A phenylalanine on a loop of the target sits among side chains from the binder's framework and all three of its CDR loops. The target is a fibronectin type-III domain-containing protein from Salinimicrobium, and the binder is a nanobody. Every structure and every effect on binding described here is inferred by computation, not observed in an experiment.

Target sequence: MKKINLLCLCAILFLSCSTEDQPSSENSNKAPSQPQLQAPENDLFCTTDVQIFEWKEVNDPEEDEVIYILEISTTEDFKQLFFSDETGDISTTVSLEKGKSYYWRVTAKDINGNKSPFSGIRRLYTEGEASSNYLPGAPSLIAPEEAATVTGISVKLEWEAEDLDGDELTYDLYFGKTTDLELIAENVHTSFYEVEIEANNSYYWKVVVKDEHNAKTTGKTWSFHLK

Starting nanobody: QVQLQESGGGLVQAGGSLRLSCAKSGRTLSIALMGWFRQAPGKEREFVAAISWSSGSTNYADSVKGRFTILRDKGMNTAYLQMNSLEPEDTAVYYCAAFLDVGPGGDLKHFWGQGTQVTVSS

This is the structural model for those sequences.
């Protein structure tokens, strides 16, 4: 009940033929060609939640089946992957988050694991407001210098802060004769504030930086002494 | 912070042309793109056109393709919307927007101008 008699004869013949030249399996190991992206166009501004990513079929020297790998990243170096998946198709549909900038690229690999170069990189943007986790930058001390000795009946407290997303900043100012500070000014729009002071005291102060979304960053406690 | 100043709106006859300008001022931040949106009476604000600040690549809403052109001048921090072959249906308040990359998560923060009225009479 074994149908092996014909196979044994064919197998012997093939084995004998391969003794002069190495089998051409290494000829089948060439990587597929670099994928060419088709859609979306670079810098697409997406107004929908779902985007179809398309590329052209690659050439494989051995005409083997090719698997494509789509990568979508929030960074141009692809170290922050949003999506990575394999497909035998020349397109993939992905649900994207609103208010984002994405980079995407495609590579192909054959059944032997040989990978093409990645395609060029394309960018796209999605409409809407992102959920932002960024806080305003911490305030920097301008004046008085830390632990400075100052004179007079008032002191101009000066700081600076930056918000990387360009929001309008406001400030809450805390002040006191001990490090147990009291809120003395709220929603200040300037990066300075003048306080009245009594001689022969040490004073402590800090600034809380707020953006338009009420995100807050609390600064360090700074000090000065009035002679 | 980012401030946007639109100009160039007005009244125009159907078939006519207008050029809108949007100048960005304030802190220098990384702009990803600038765009134009519009809101007709009784409608929601809709996308019109956008331009990538670095590459100059453009994209358009289908309703304006072939008639409107978005341009940028990086040196003047200004985007333009050239509107040709205007139709009464283009009547709207046109808003400029700037979109900024913020943080490592790919978040876009956008800022709106105050808008400029475009009225297309039949």
């Amino acid at each position: 009940m074994k149908k092996i008699n014909l196979l044994c004869l064919c197998a012997i013949l093939f084995l004998s033929c391969s003794t002069e030249d190495q089998p051409s399996s290494e000829n089948s190991n060439k990587a597929p060609s670099q994928p060419q992206l088709q859609a979306p166009e670079n810098d697409l501004f997406c107004t929908t939640d779902v985007q179809i990513f398309e590329w052209k079929e690659v050439n494989d020297p051995e005409e083997d089946e090719v698997i494509y790998i789509l990568e979508i990243s929030t960074t141009e170096d692809f170290k922050q992957l949003f999506f990575s998946d394999e497909t035998g198709d020349i397109s993939t549909t992905v649900s994207l988050e609103k208010g984002k900038s994405y980079y995407w690229r495609v590579t192909a690999k054959d059944i032997n694991g040989n990978k093409s170069p990645f395609s060029g990189i394309r960018r796209l943007y999605t409409e809407g407001e992102a959920s932002s986790n960024y806080l305003p930058g911490a305030p920097s001390l301008i004046a008085p210098e830390e632990a400075a000795t100052v004179t007079g009946i008032s002191v101009k407290l000066e700081w600076e802060a930056e918000d990387l997303d360009g929001d309008e900043l406001t400030y809450d100012l805390y002040f006191g004769k001990t490090t147990d500070l009291e809120l003395i000014a709220e929603n200040v729009h300037t990066s300075f504030y003048e306080v009245e002071i009594e001689a022969n005291n040490s004073y402590y102060w800090k600034v809380v930086v707020k953006d338009e979304h009420n995100a807050k960053t609390t600064g360090k406690t700074w000090s000065f002494h009035l002679k | 912070q980012v401030q946007l100043q639109e100009s160039g709106g007005g009244l125009v006859q159907a078939g006519g042309s207008l050029r809108l300008s949007c100048a960005k001022s304030g802190r220098t931040l990384s702009i990803a793109l600038m765009g134009w949106f519009r809101q007709a009476p009784g409608k929601e604000r809709e996308f019109v056109a956008a331009i990538s600040w670095s590459s100059g690549s453009t994209n358009y809403a289908d309703s304006v393709k072939g008639r409107f052109t978005i341009l940028r001048d990086k040196g003047m921090n200004t985007a333009y919307l050239q509107m040709n072959s205007l139709e009464p249906e283009d009547t709207a308040v046109y808003y400029c927007a700037a979109f900024l990359d913020v943080g490592p998560g790919g978040d876009l923060k956008h800022f709106w101008g105050q808008g400029t009225q475009v009225t297309v009479s039949s």

Numbering runs sequentially along each chain, without an antibody numbering scheme. The phenylalanine is target F45, and the site also includes the target's D43, its G99 to S101 strand, and its R123 and Y125. Each variant is made from the running best, initially the starting nanobody, and ranked against it. Substitutions are always in the binder.

## Variant 1: L33F, S55R, G106Y

In CDR1, L33 packs against target F45 and Y125. In CDR2, S55 hydrogen-bonds to target D43, and in CDR3, G106 pairs backbone to backbone with target S101. What happens when all three grow larger?

Result: The variant ranks far worse, and no reliable pose is predicted. Crowding is a plausible cause, but it cannot be traced to one substitution.

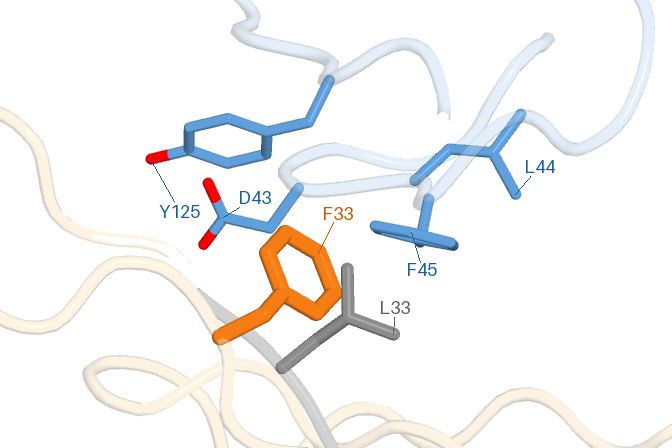
L33F near target D43, L44, F45 and Y125, with the old side chain gray, the new one orange and target residues blue. Only one of the repeated predictions is pictured each time, with dashes for its possible hydrogen bonds; a bond that most other predictions lack is treated as absent in the text.

## Variant 2: S55A

Alanine removes the hydroxyl with which S55 bonds to target D43. How much does that bond matter?

Result: The ranking is about the same, so the starting design stays. A55 only grazes D43. Binder D107 gains contact with target Y134, while binder A32 leaves target Y125. The bond seems dispensable, perhaps because binder S52 and S57 also bond to D43.

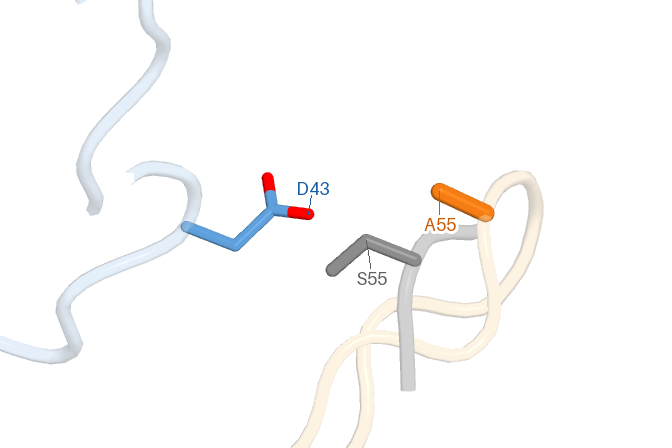
S55A beside target D43.

## Variant 3: V102I

V102 in CDR3 rests against target Y134. What does an extra carbon do here?

Result: It makes little difference to the ranking and is not kept. I102 only brushes target Y134, L164 and D165, suggesting that there is no snug pocket for it to fill.

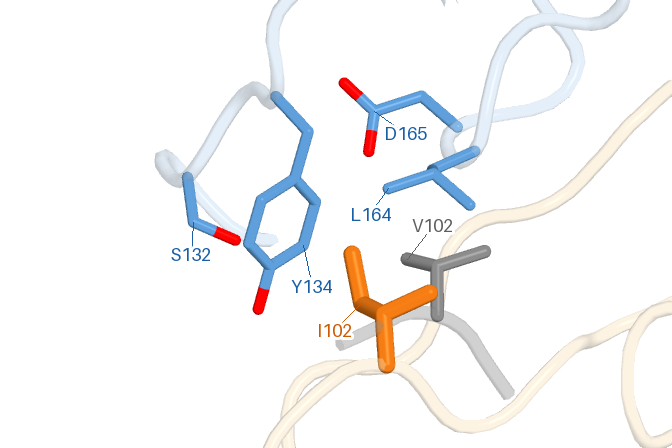
V102I with target S132, Y134, L164 and D165.

## Variant 4: G106V

Valine puts a branched side chain on G106, whose backbone bonds to that of target S101. How does the design respond?

Result: The variant ranks about level and is set aside. Its pose is different, with V106 making just slight contact with target T218. A similar rank therefore need not mean that the original arrangement accommodates valine.

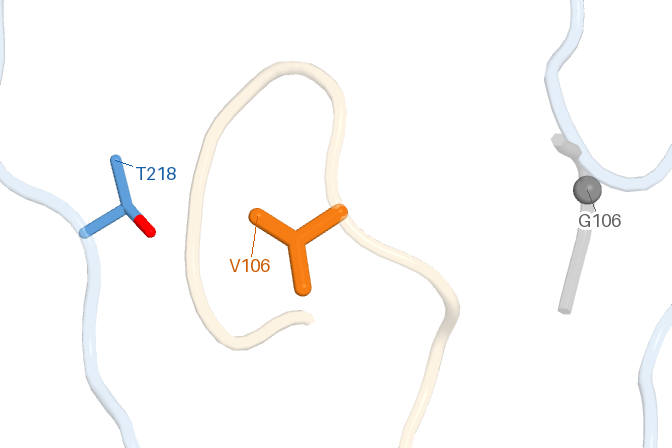
G106V and target T218, with the two binders overlaid.

## Variant 5: F99Y, D107E, H110L

All three sit in CDR3. F99 packs against target F45, D107 forms a salt bridge with target K100 and touches A130, and H110 lies against target E129 and hydrogen-bonds to it. What follows from adding a hydroxyl, lengthening the acid and replacing the histidine?

Result: This combination ranks far worse, with no dependable pose. The hydroxyl might disturb the packing at F45, or the longer acid might misplace the salt bridge, but neither is tested alone.

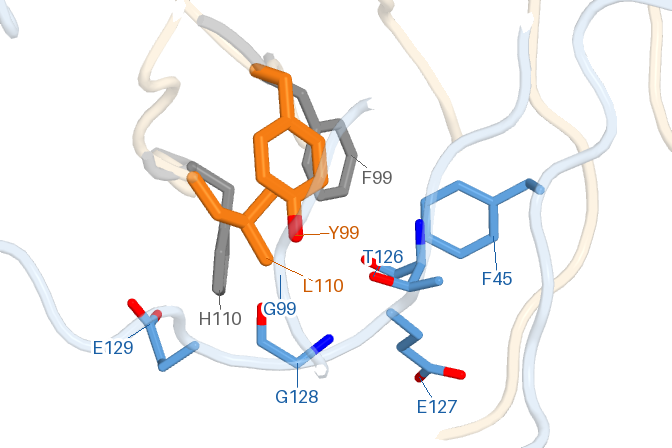
F99Y and H110L overlaid on the earlier pose, with target F45, G99 and T126 to E129.

## Variant 6: L33Y, G103S, F111H

L33 contacts target F45 and Y125. In CDR3, G103 grazes target Y134 and F111 rests on target G166. How do more polar residues fare at these positions?

Result: They rank far worse, and the complex cannot be modelled with confidence. As in variant 1, an aromatic ring replaces L33. That spot may be too tight for a ring, although both variants carry other changes.

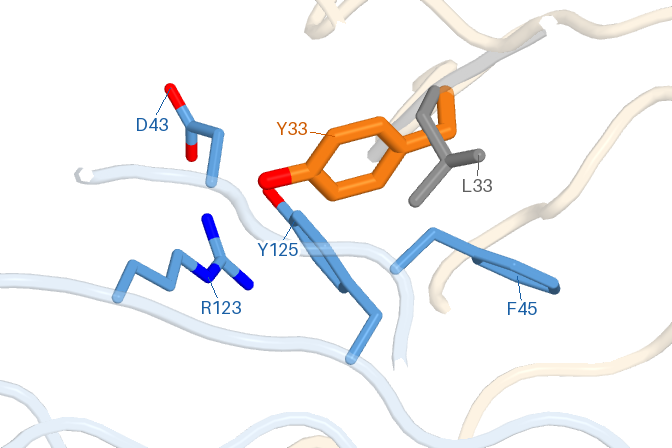
L33Y overlaid on the earlier pose, with target D43, F45, R123 and Y125.

## Variant 7: G105E, K109Y, F111Q

In CDR3, the backbone of G105 bonds to target K100. K109 touches target D165 and forms a salt bridge with D167, while F111 lies on target G166. What is the effect of replacing all three?

Result: The rank hardly moves, and the starting design remains the running best. E105 keeps the backbone bond, but Y109 and Q111 find no lasting partner. Binder S54 gains a bond to target R123, and binder H110 one to the backbone of target G128. Binder D101 loses its salt bridge to R123, and binder L108 its contact with target S101. Gains and losses may roughly cancel.

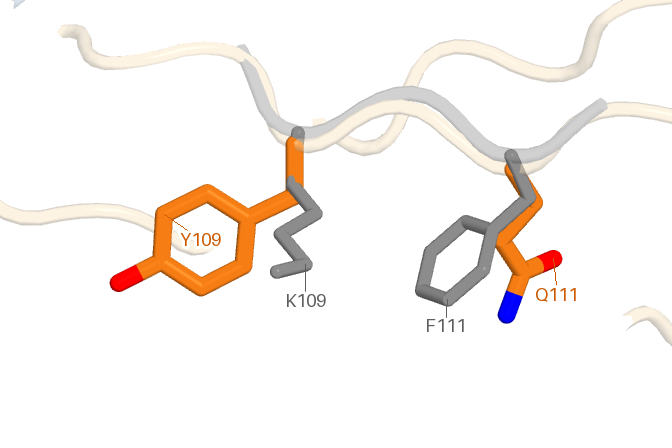
K109Y and F111Q with the two binders overlaid and no target residue close enough to draw.

## Variant 8: S52V

S52 in CDR2 touches target D43 and hydrogen-bonds to it. Valine can pack but has no hydroxyl. How does that trade work out?

Result: S52V ranks better and becomes the running best. V52 stays against D43 and also reaches target Y125. Nonpolar contact with that ring seems to be worth more than the serine's bond. The gain comes despite lost contacts between binder L29 and target L164, binder A32 and target Y125, and binder D101 and target R123.

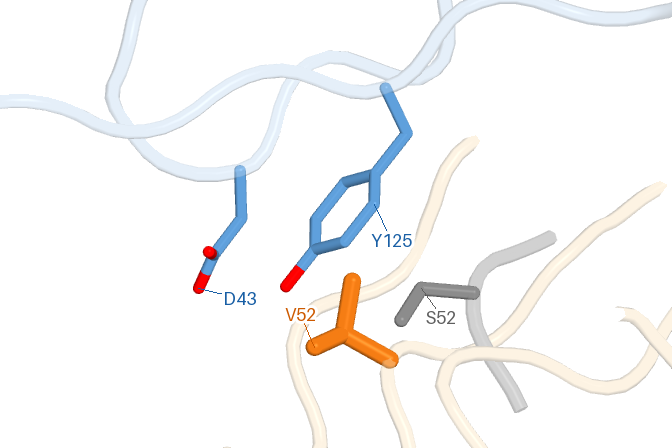
S52V with target D43 and Y125.

## Variant 9: L108Q

L108 in CDR3 packs against target G99, K100 and Y125, and pairs with the backbone of G99. Can a polar side chain of similar size do the job?

Result: Glutamine ranks far worse. It bonds to target S101, but the pose shifts, and binder G105, G106 and D107 lose their bonds to target K100 and S101. New contacts from binder S54 to target R123 and binder W112 to target A130 do not compensate. Leucine's nonpolar bulk probably seats this stretch of CDR3 on the target strand.

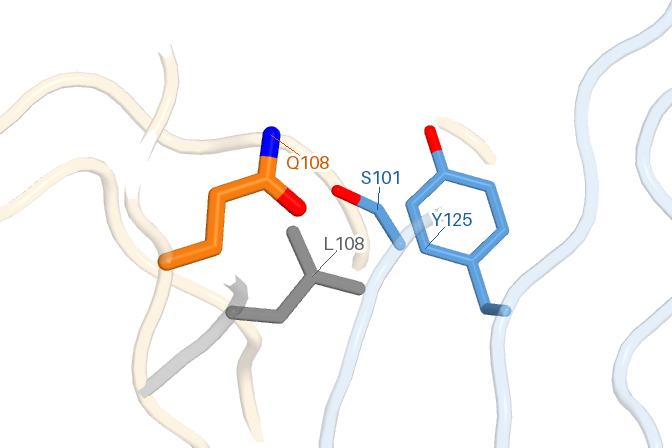
L108Q with target S101 and Y125, the two binders overlaid.

## Variant 10: A50D, P104D, K109R

A50 in CDR2 packs against target F45. In CDR3, P104 lightly touches target T75 and Q80, and K109 rests on target D165. What do two new acids and an arginine bring?

Result: The design ranks far worse and yields no trustworthy pose. A charge pressed against F45 is a reasonable suspect, as is the loss of proline's stiffness, but the effects cannot be separated.

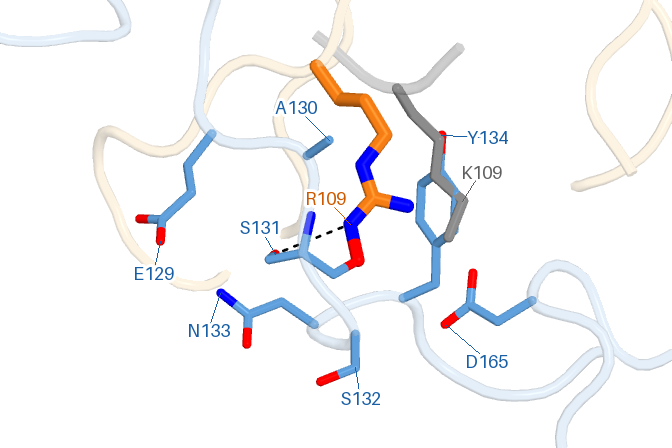
K109R with target E129 to Y134 and D165.

## Variant 11: D101Y

In the running best, D101 of CDR3 makes only glancing contact with target R123. What happens when tyrosine takes its place?

Result: The tyrosine ranks better, so D101Y joins S52V in the running best. Y101 hydrogen-bonds to target Y125, apparently putting its longer reach to use where the acid did little. Binder A32 regains Y125, binder S54 bonds to target R123, and binder F99 packs against target E127. Binder G105 loses its bond to target K100, and binder L108 its contact with Y125.

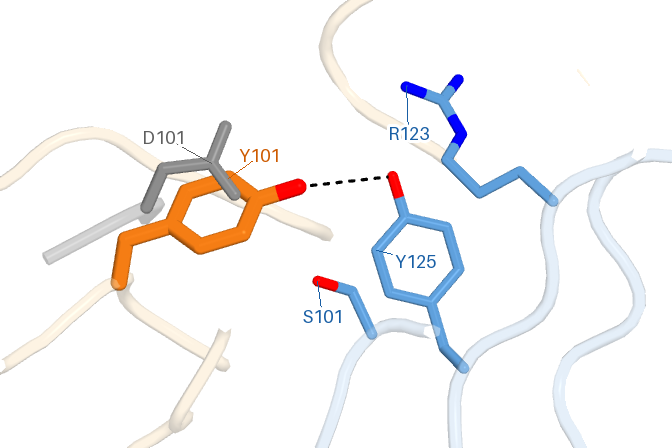
D101Y with target S101, R123 and Y125.

## Variant 12: K109Y

K109 now forms a salt bridge with target D167. What does tyrosine do here as the only substitution?

Result: It ranks about the same and is not adopted. The pose shifts, and Y109 bonds to target D211 and packs against H213. Binder Q1, A50 and D107 lose contacts with target E168, F45 and Y134, respectively. Together with variant 7, this suggests that the positive charge is not essential.

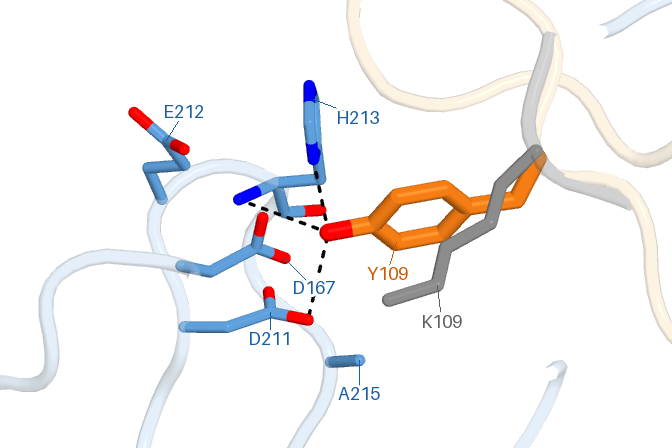
K109Y with target D167, D211, E212, H213 and A215, the two binders overlaid.

## Variant 13: S57N, H110L, F111H

S57 in CDR2 touches target D43 and hydrogen-bonds to it. H110 lies against target E129, and F111 just brushes target G166. How does this combination compare?

Result: It ranks better, and all three substitutions are carried forward. N57 keeps both kinds of contact with D43. L110 packs against target G128 and bonds to E129 through its backbone. H111 has no persistent contact, and binder Q1 leaves target E168. Leucine's fit may help, but no single change can take the credit. H110L and F111H also appear in variants 5 and 6, so a poorly ranked combination does not rule out its members.

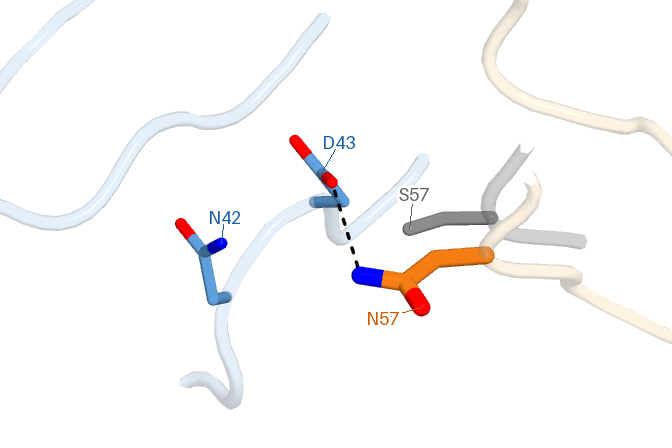
S57N beside target N42 and D43.

## Variant 14: S54T, D107S, L108I

S54 in CDR2 bonds to target R123. D107 contacts target K100, A130 and Y134, with a salt bridge to K100 and a hydrogen bond to Y134. L108 packs against target G99 and K100 and pairs with the backbones of G99 and A130. How do these modest changes in shape and charge fare?

Result: The variant ranks worse and is dropped. T54 retains its bond, but S107 is left with just a hydrogen bond to K100. I108 keeps the G99 pairing and adds packing on target S101 and Y125, yet loses the A130 pairing. Binder G106 loses a bond to S101, while binder Y101 and K109 gain contact with target S101 and D165, respectively. The thinner polar network around positions 107 and 108 may be the cost.

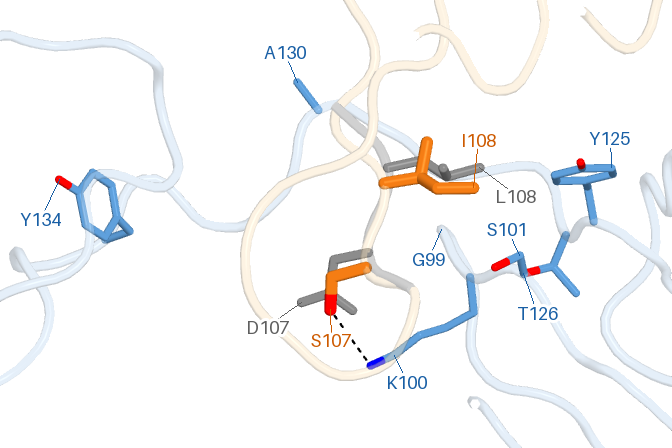
L108I and D107S with target G99, K100, S101, Y125, T126, A130 and Y134.

## Variant 15: V52S, Y101E, L110Y

V52 packs against target D43 and Y125, and Y101 bonds to Y125. L110 rests on target G128, with its backbone bonded to E129. What happens with more polar side chains at all three?

Result: The ranking is far worse, and the pose shifts. S52 bonds to D43 and E101 to target S101, so neither engages Y125. Y110 bonds to the backbone of G128 and touches target N133. Binder N57 exchanges D43 for the backbone of target N42, and binder F37 leaves target E127. Backbone bonds from binder P104 and G105 to target T74 and K100 do not make up for this. Losing hold of Y125 is a plausible factor, given variants 8 and 11.

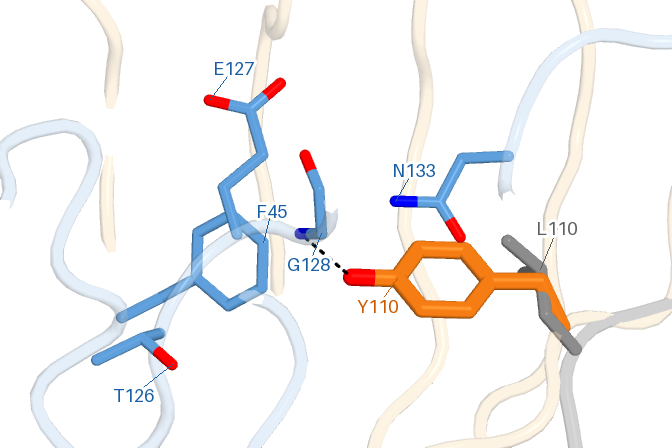
L110Y with target F45, T126, E127, G128 and N133, the two binders overlaid.

## Variant 16: V52N, S54Y, K109N

V52 lies against target D43 and Y125, and S54 bonds to target R123. K109 now forms salt bridges with target E129 and D167 and bonds to H213. What do two amides and a tyrosine offer instead?

Result: This set ranks far worse and is discarded. N52 bonds to D43 and Y125 but does not pack against the ring. Y54 has no stable partner, and N109 bonds only to the backbone of target D165. The outcome fits a preference for nonpolar packing at position 52, though the other losses may contribute.

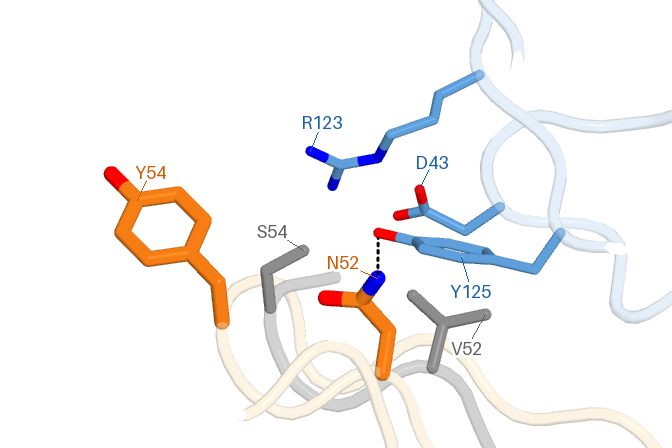
V52N and S54Y with target D43, R123 and Y125.

## The final design

The overall best is variant 13, which carries S52V, S57N, D101Y, H110L and F111H. It ranks far better than the starting nanobody, and its interface is predicted with confidence.

Final nanobody: QVQLQESGGGLVQAGGSLRLSCAKSGRTLSIALMGWFRQAPGKEREFVAAIVWSSGNTNYADSVKGRFTILRDKGMNTAYLQMNSLEPEDTAVYYCAAFLYVGPGGDLKLHWGQGTQVTVSS

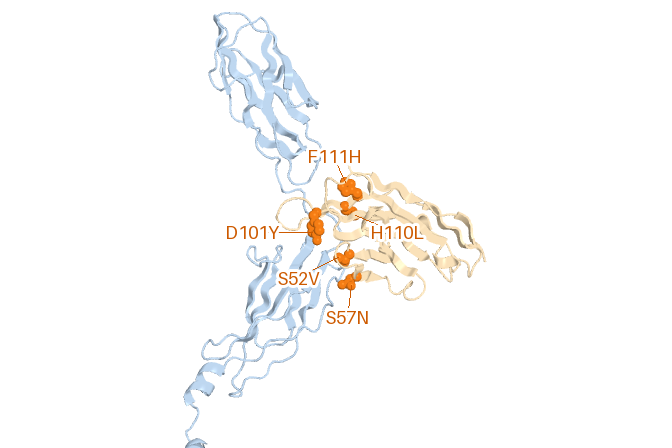
The final complex, with the target pale blue, the binder pale orange and side chains that differ from the start as orange spheres.

## What the target wants

The predictions favor a nonpolar surround for target F45, supplied by binder L33, F37, F47 and F99. At neighboring target Y125, they favor valine packing from binder position 52 and a tyrosine hydrogen bond from 101, each supported by a single substitution. Small polar side chains at binder 54, 57 and 59 serve target R123, D43 and the nearby backbone, while the hydroxyl at 55 appears optional.

In CDR3, the favored arrangement pairs binder G106 and L108 with the target's G99 to S101 strand, with leucine's nonpolar side chain at 108 and aspartate at 107 facing target K100. Leucine at 110 fits against target G128, while positions 109 and 111 seem more tolerant.

The clearest thing to avoid is a polar replacement such as glutamine at binder 108. With less certainty, because they are tested only in combinations, the predictions also disfavor aromatic rings at 33, an acid at 50, and giving up valine at 52 for a polar side chain.